# A nanobody against an archaeal MarR family regulator

The surface covered by this nanobody was largely helical, a mix of aliphatic and polar side chains from two separate stretches of the target chain and their neighbouring loops. The target was a MarR family transcriptional regulator, or possibly one domain of it, from an unclassified Candidatus Bathyarchaeota archaeon.

Target sequence: MHVIMTYGKDSFDRKLPEDFSLLCMLSNLGVTSRETALSSEEIAERIHLQTDSIARLITKLIDKGLVASIEVENIEKFYVTLDGVRRVLTLYS

Starting nanobody: QVQLQESGGGLVQAGGSLRLSCAASGSSIRFKLVGWYRQAPGKQREFVAISLLELTRYAGSVKGRFTISRDNAKNTVYLQMNSLEPEDTAVYYCNVLRGLTQYWGQGTQVTVSA

Backbone model:
Amino acid sequence: MHVIMTYGKDSFDRKLPEDFSLLCMLSNLGVTSRETALSSEEIAERIHLQTDSIARLITKLIDKGLVASIEVENIEKFYVTLDGVRRVLTLYS
Amino acid sequence: QVQLQESGGGLVQAGGSLRLSCAASGSSIRFKLVGWYRQAPGKQREFVAISLLELTRYAGSVKGRFTISRDNAKNTVYLQMNSLEPEDTAVYYCNVLRGLTQYWGQGTQVTVSA
């Protein structure tokens, strides 16, 4: 019955680089459009990481085109781009 | 945590169709990466189909024959399998990614006879 806890061909824990880990978590939260974008502080709250760590990792993801930023009422907010969503799919296929 | 229950497997003749279902509980599947994987005897588990938002990806061997879908209101993932071939014989597993953790169902056997 529960022999089913099988993983992929490499059944190791998902040891992703920190920025790709954040990417997956943002996608999982539905932070994938301008309308659902969150500030660094909102992300830190949801993910329970320090804001400094969030800012550093978001910068890496923006540099890769996987996260975008917008300004809403003088607050910078972030969301996962379509390329970011595609990257998450690739990580798990 | 997340619990997944597959159903819909069985024995079918080549050329037939089956529809697999995966009911999720303990977490909404909305916004989550969901998928189907399969494992044939003596082989490694392989990717079949995955879905995130409006995007899907399929293994080359099933593209055009299999369709992944979901019903967020019922918290359920589906795999429609058409034009089945004996090579599709395997245990099929449902998968949901929540955070960084992949959750798996118990699997459902699909057997395609010539």

Residues are numbered sequentially along each chain, not by an antibody scheme. At the outset, the binder's CDR2 lay over target Val85 and Leu89, while CDR1 and CDR3 both reached target Asn28 and Tyr92. Every structure and effect described here came from a computed prediction, not a measurement. Each round made swaps in the current lead and was judged against it.

Round 1. With L97Y/G99H, the binder was expected to bind far less tightly. Both CDR3 positions had made backbone hydrogen bonds to target Asn28, and Leu97 had also rested on target Tyr92. The variant had no reliable placement, perhaps because the added rings crowded this close approach.

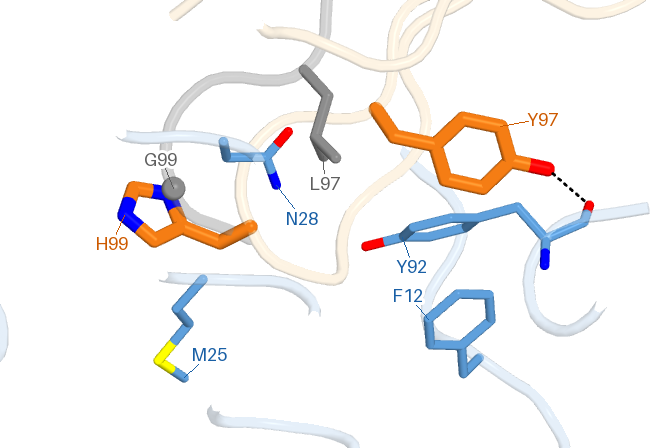
L97Y/G99H near target Met25, Asn28 and Tyr92, with old side chains in gray, new ones in orange and target residues in blue. In every panel, a dashed line is a polar contact in that particular model; only those that persist from model to model count as bonds in the text.

Round 2. L33V/L52I was likely a major setback. Binder Leu33 in CDR1 and Leu52 in CDR2 had shared target Val88 and Leu89. Their replacements were still hydrophobic but branched nearer the backbone, and no dependable complex emerged, suggesting that shape mattered at one or both sites.

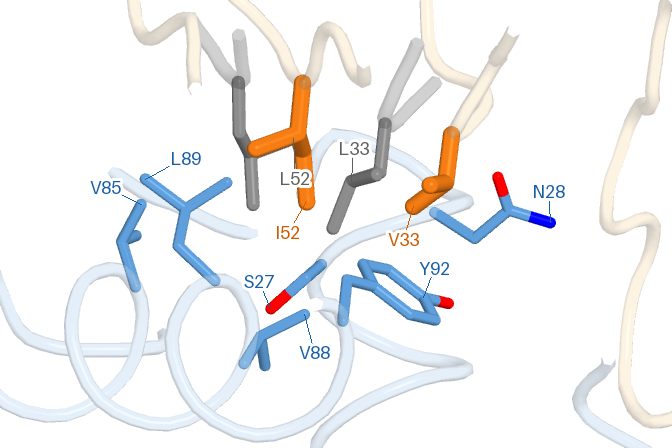
L33V/L52I near target Val85, Val88, Leu89 and Tyr92.

Round 3. Adding L97V/R98H was predicted to make binding much weaker. Binder Leu97 had engaged target Asn28 and Tyr92, whereas Arg98 only grazed Asn28. The shorter valine may have fallen short of the tyrosine, but the variant's position was too uncertain to tell.

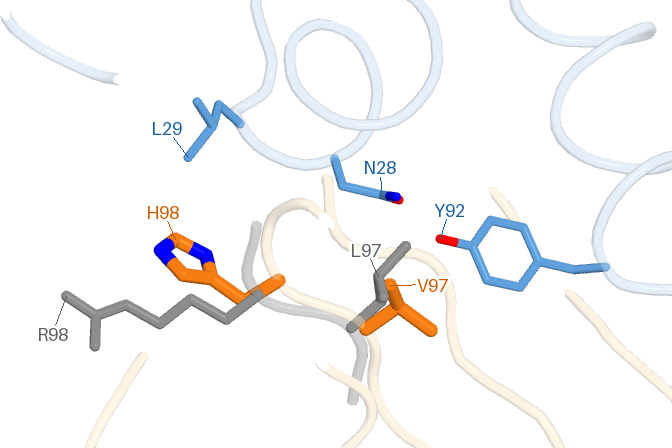
L97V/R98H near target Asn28, Leu29 and Tyr92.

Round 4. With T56S/R98V, the binder was expected to bind more tightly. Binder position 56 in CDR2 had no stable contact before or after, and Val98 merely brushed target Asn28, as arginine had. The binder shifted on the target, but these contacts did not explain the gain. Both swaps entered the current lead.

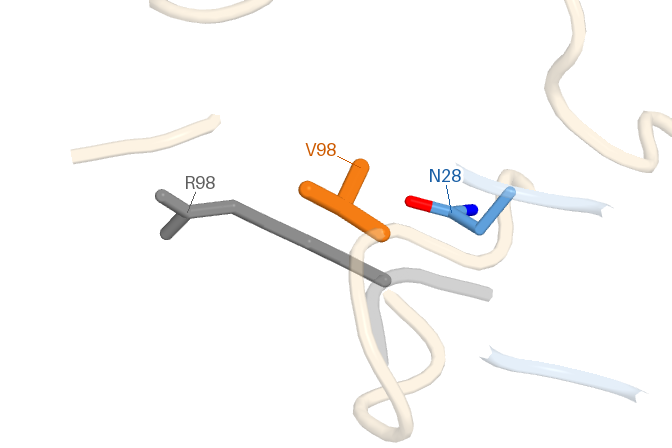
R98V beside target Asn28.

Round 5. R57K was likely a wash. In CDR2, arginine had lain against target Leu89 and hydrogen-bonded to target Ser93. In a shifted pose, lysine gave up Leu89 but kept the bond and nestled against the serine, so either long, basic side chain seemed adequate. The current lead retained arginine.

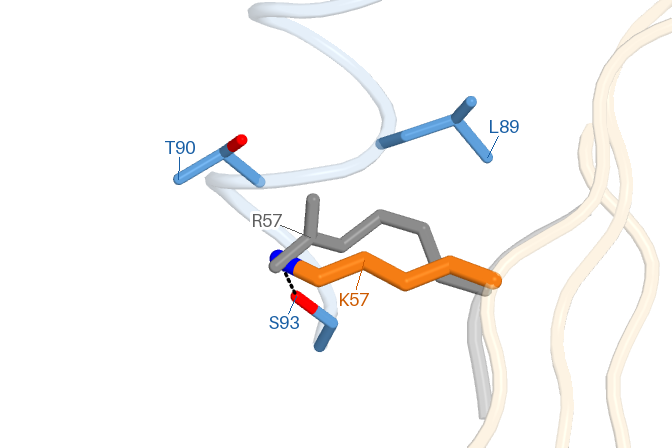
R57K near target Leu89, Thr90 and Ser93.

Round 6. Adding L55H/G99R was predicted to weaken binding greatly, and it left the binder without a credible placement. Leu55 in CDR2 had covered target Leu82 and Leu89, a nonpolar patch that might suit histidine poorly. Arginine also put bulk where the binder's Gly99 backbone had met target Asn28. Either could have been responsible.

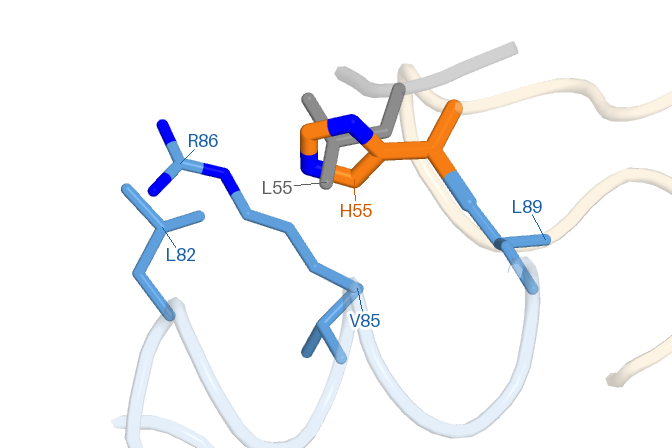
L55H near target Leu82, Val85, Arg86 and Leu89.

Round 7. With L52Q, the binder was expected to bind more tightly. Leucine had touched target Val85, Val88 and Leu89; glutamine kept Val85 and hydrogen-bonded to target Ser27. As the binder resettled, its Phe31 reached target Leu29, its Leu55 reached target Arg86, and its Leu33 backbone bonded to target Asn28. The amide apparently suited this boundary between polar and hydrophobic surface, and the variant became the current lead.

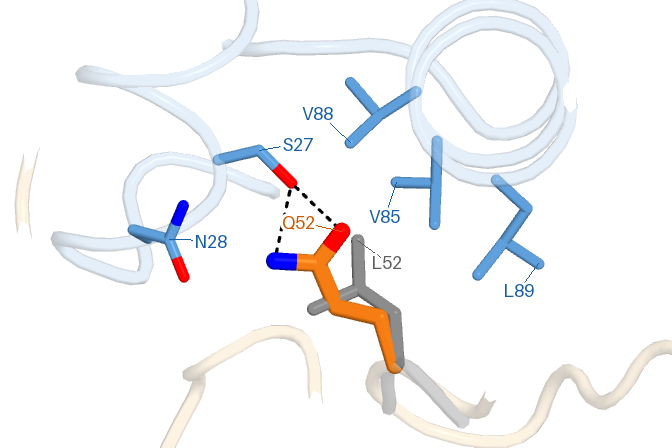
L52Q among target Ser27, Asn28, Val85, Val88 and Leu89.

Round 8. Q52T/L53T was likely a severe setback. Binder Gln52 had bonded to target Ser27, and Leu53 had lain on target Thr32 and Val85. Threonine at 52 may have been too short to reach the serine, although no trustworthy pose was available to confirm this.

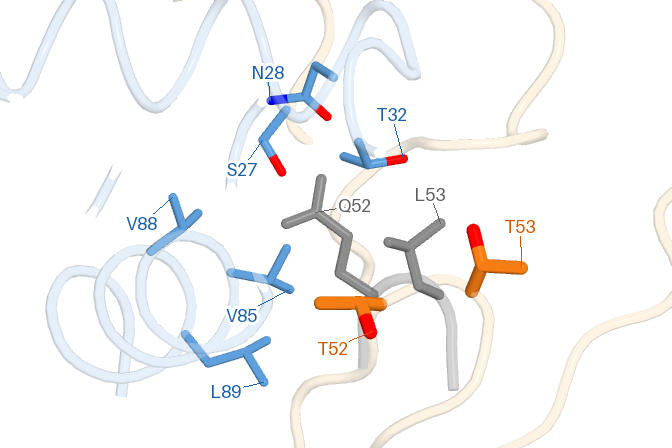
Q52T/L53T laid onto the earlier design's pose, near target Ser27, Thr32 and Val85.

Round 9. Adding L53N/R57K was predicted to make binding tighter. Binder Asn53 kept leucine's contacts with target Thr32 and Val85, and Lys57 held target Ser93 while releasing Leu89. Binder Gln52 moved off target Val85 and closer against Ser27, while binder Leu33 and Leu55 lost target Leu89 and Arg86, respectively. R57K had been neutral in an earlier lead, hinting at a role for asparagine without isolating it. Both swaps were carried forward.

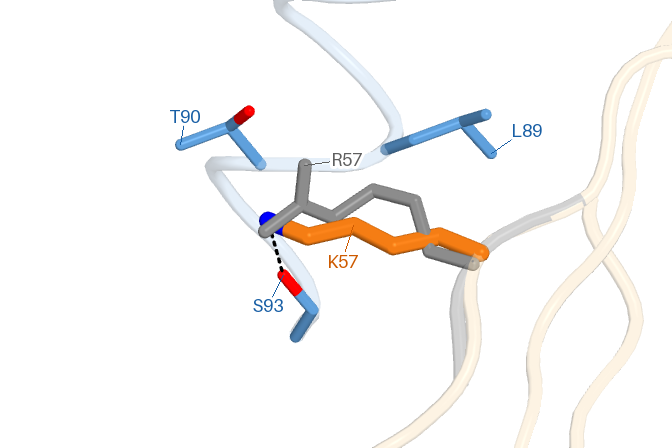
R57K beside target Leu89, Thr90 and Ser93.

Round 10. With L33Q/Y103D, the binder was expected to bind far less tightly. Its Gln33 touched target Leu89 and hydrogen-bonded to target Tyr92, but the backbone bond to Asn28 disappeared; position 103 had no lasting contact in either form. The binder shifted, its Phe31 leaving target Leu29 for Thr32, Ser33 and Thr36, its Lys32 losing Asn28, and its framework Tyr37 losing a bond to the Tyr92 backbone. The new contacts seemed a poor exchange for the old.

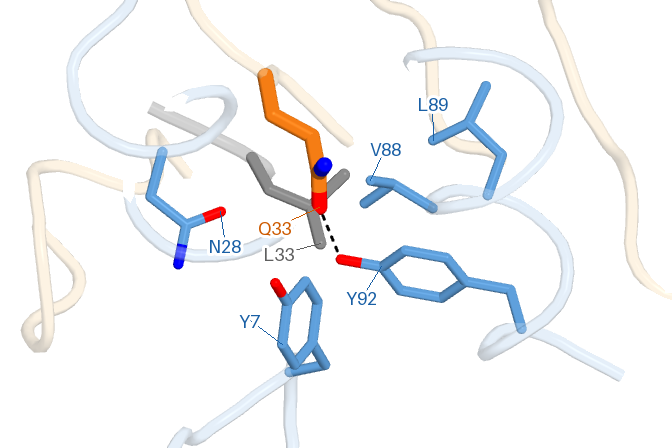
L33Q near target Asn28, Leu89 and Tyr92.

Round 11. Q102I was likely a large setback. In CDR3, isoleucine kept glutamine's contact with target Tyr92, reached target Phe12 and formed a backbone-to-backbone hydrogen bond with target Asp10. Binder Leu33 also gained target Val88, and binder Asn95 engaged Tyr92. This richer set of contacts left the decline unexplained.

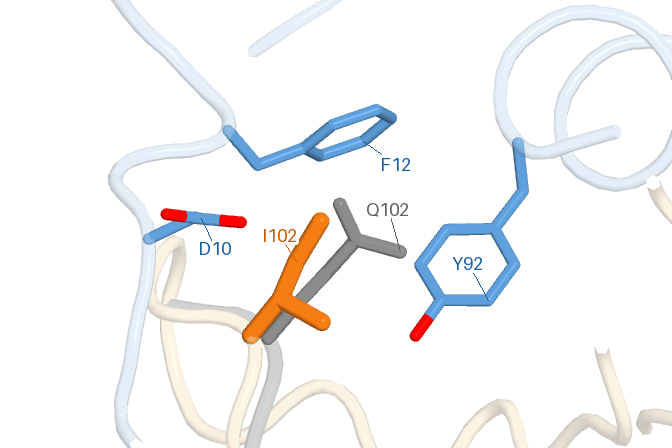
Q102I near target Asp10, Phe12 and Tyr92.

Round 12. Adding S51D/L97I was predicted to make binding much weaker, with no settled binding mode. Binder Ser51 had only skimmed target Leu89, while Leu97 spanned target Asn28 and Tyr92. A charge near the target's leucine, or altered branching at 97, might have been the cause.

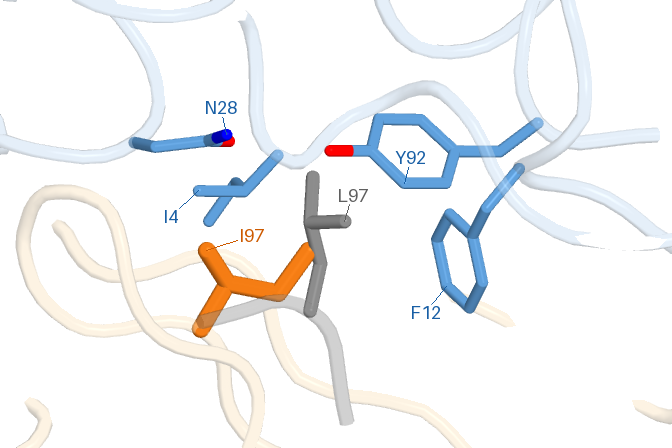
L97I near target Phe12, Asn28 and Tyr92.

Round 13. With I50L/K57Y, the binder was expected to bind far less tightly and could not be placed reliably. Its Ile50 had fitted against target Leu89, Tyr92 and Ser93, and its Lys57 had bonded to Ser93. The reshaped aliphatic group or the stiff aromatic ring may have disturbed this grip on the end of the target chain.

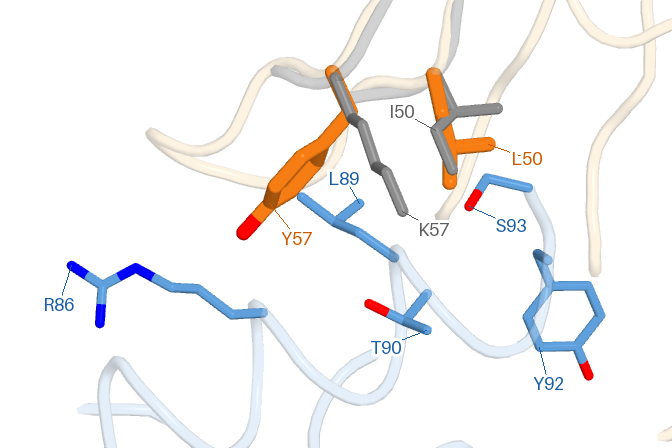
I50L/K57Y laid onto the earlier design's pose, near target Leu89, Tyr92 and Ser93.

Round 14. N53A was likely a wash. Alanine kept target Val85 and lost Thr32, suggesting that neither the binder's amide nor that threonine contact was essential. The current lead kept asparagine.

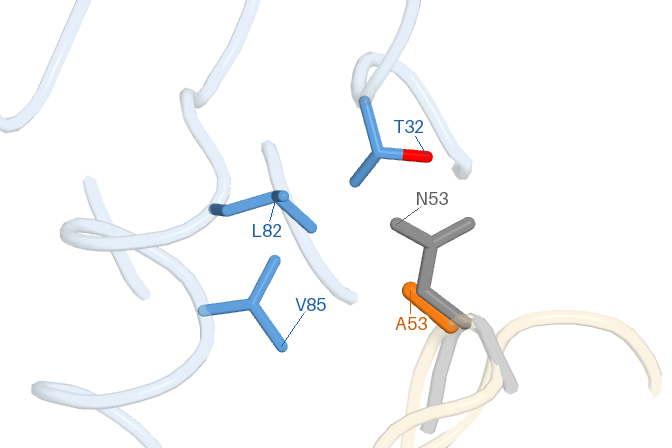
N53A near target Thr32, Leu82 and Val85.

Round 15. Adding L97W/Y103E was predicted to weaken binding sharply. Binder Trp97 still touched target Asn28 and Tyr92 but lost the backbone bond to Asn28, while Glu103, like tyrosine, made no stable contact. The pose moved: CDR2 gained contacts at target Ser27, Leu82 and Val85, but CDR1 lost its hold on Asn28 and Leu29. The bulky indole may have displaced the loops, though the added charge could have contributed.

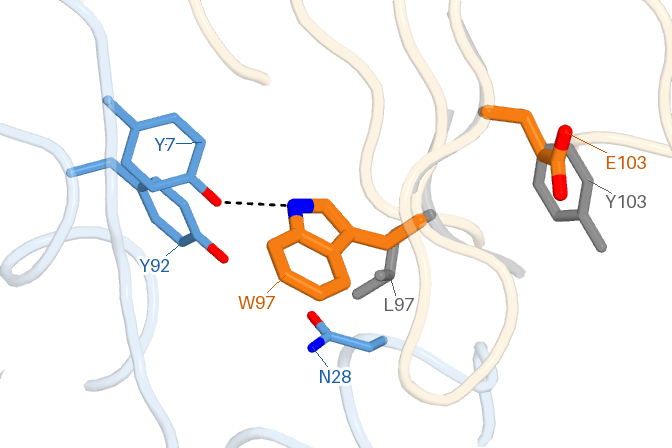
L97W/Y103E near target Tyr7, Asn28 and Tyr92, with the old binder laid onto the new pose.

Round 16. With L55M/L97R, the binder was expected to bind less tightly. Its Met55 extended beyond target Val85 to Leu82 and Arg86. Its Arg97 kept Tyr92 and the backbone bond to Asn28 but no longer fitted snugly against that asparagine, and its Gln102 lost Tyr92. Looser CDR3 packing may have outweighed methionine's wider reach.

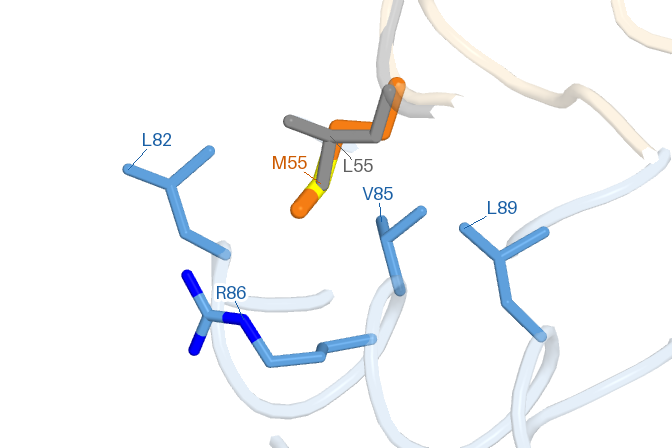
L55M near target Leu82, Val85 and Arg86.

Round 17. K32L/Q52L was likely a heavy setback. Binder Lys32 had leaned on target Asn28, and Gln52 now hydrogen-bonded to both Ser27 and Asn28, which a leucine side chain cannot do. No convincing pose remained. Leu52 had been tolerated in earlier leads, so the loss of Lys32 or the intervening swaps probably mattered too.

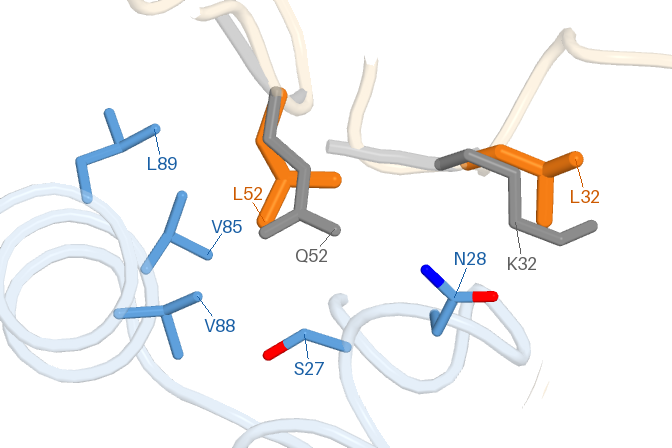
K32L/Q52L near target Ser27, Asn28 and Val85.

The best design overall came from round 9 and carried L52Q/L53N/T56S/R57K/R98V. It was predicted to bind far better than the starting nanobody, with a confidently modelled interface.

Final nanobody: QVQLQESGGGLVQAGGSLRLSCAASGSSIRFKLVGWYRQAPGKQREFVAISQNELSKYAGSVKGRFTISRDNAKNTVYLQMNSLEPEDTAVYYCNVLVGLTQYWGQGTQVTVSA

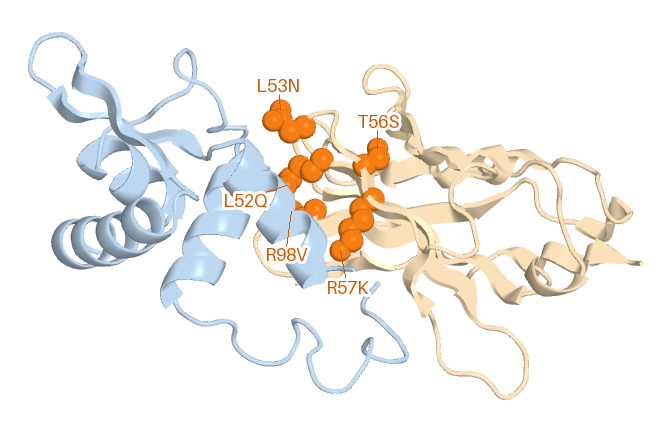
The final complex, with the target in pale blue, the binder in pale orange and side chains that differ from the start as orange spheres.

The predictions favored a binder that held target Asn28 and Tyr92 together. Leucines at binder positions 33 and 97 each offered a backbone hydrogen bond to the asparagine and a nonpolar face to the tyrosine. Glutamine at 52, the only swap to improve the prediction on its own, supplied an amide for target Ser27 and Asn28. Binder Ile50, Phe47 and a long, basic residue at 57 gathered around target Ser93, while Tyr37 bonded to the Tyr92 backbone. Hydrophobic support came from binder Phe31 on target Leu29, Leu55 on Val85, and Leu100 on Met25. Binder position 53 accepted asparagine or alanine equally.

The predictions argued against isoleucine at binder position 102, despite its extra contacts. They also disfavored replacing binder Leu33 or Leu97, enlarging Gly99, or making position 103 acidic, although those swaps were only ever tested alongside another. The preferred designs kept their hydrogen bonds to target Asn28 and their close fit around Tyr92.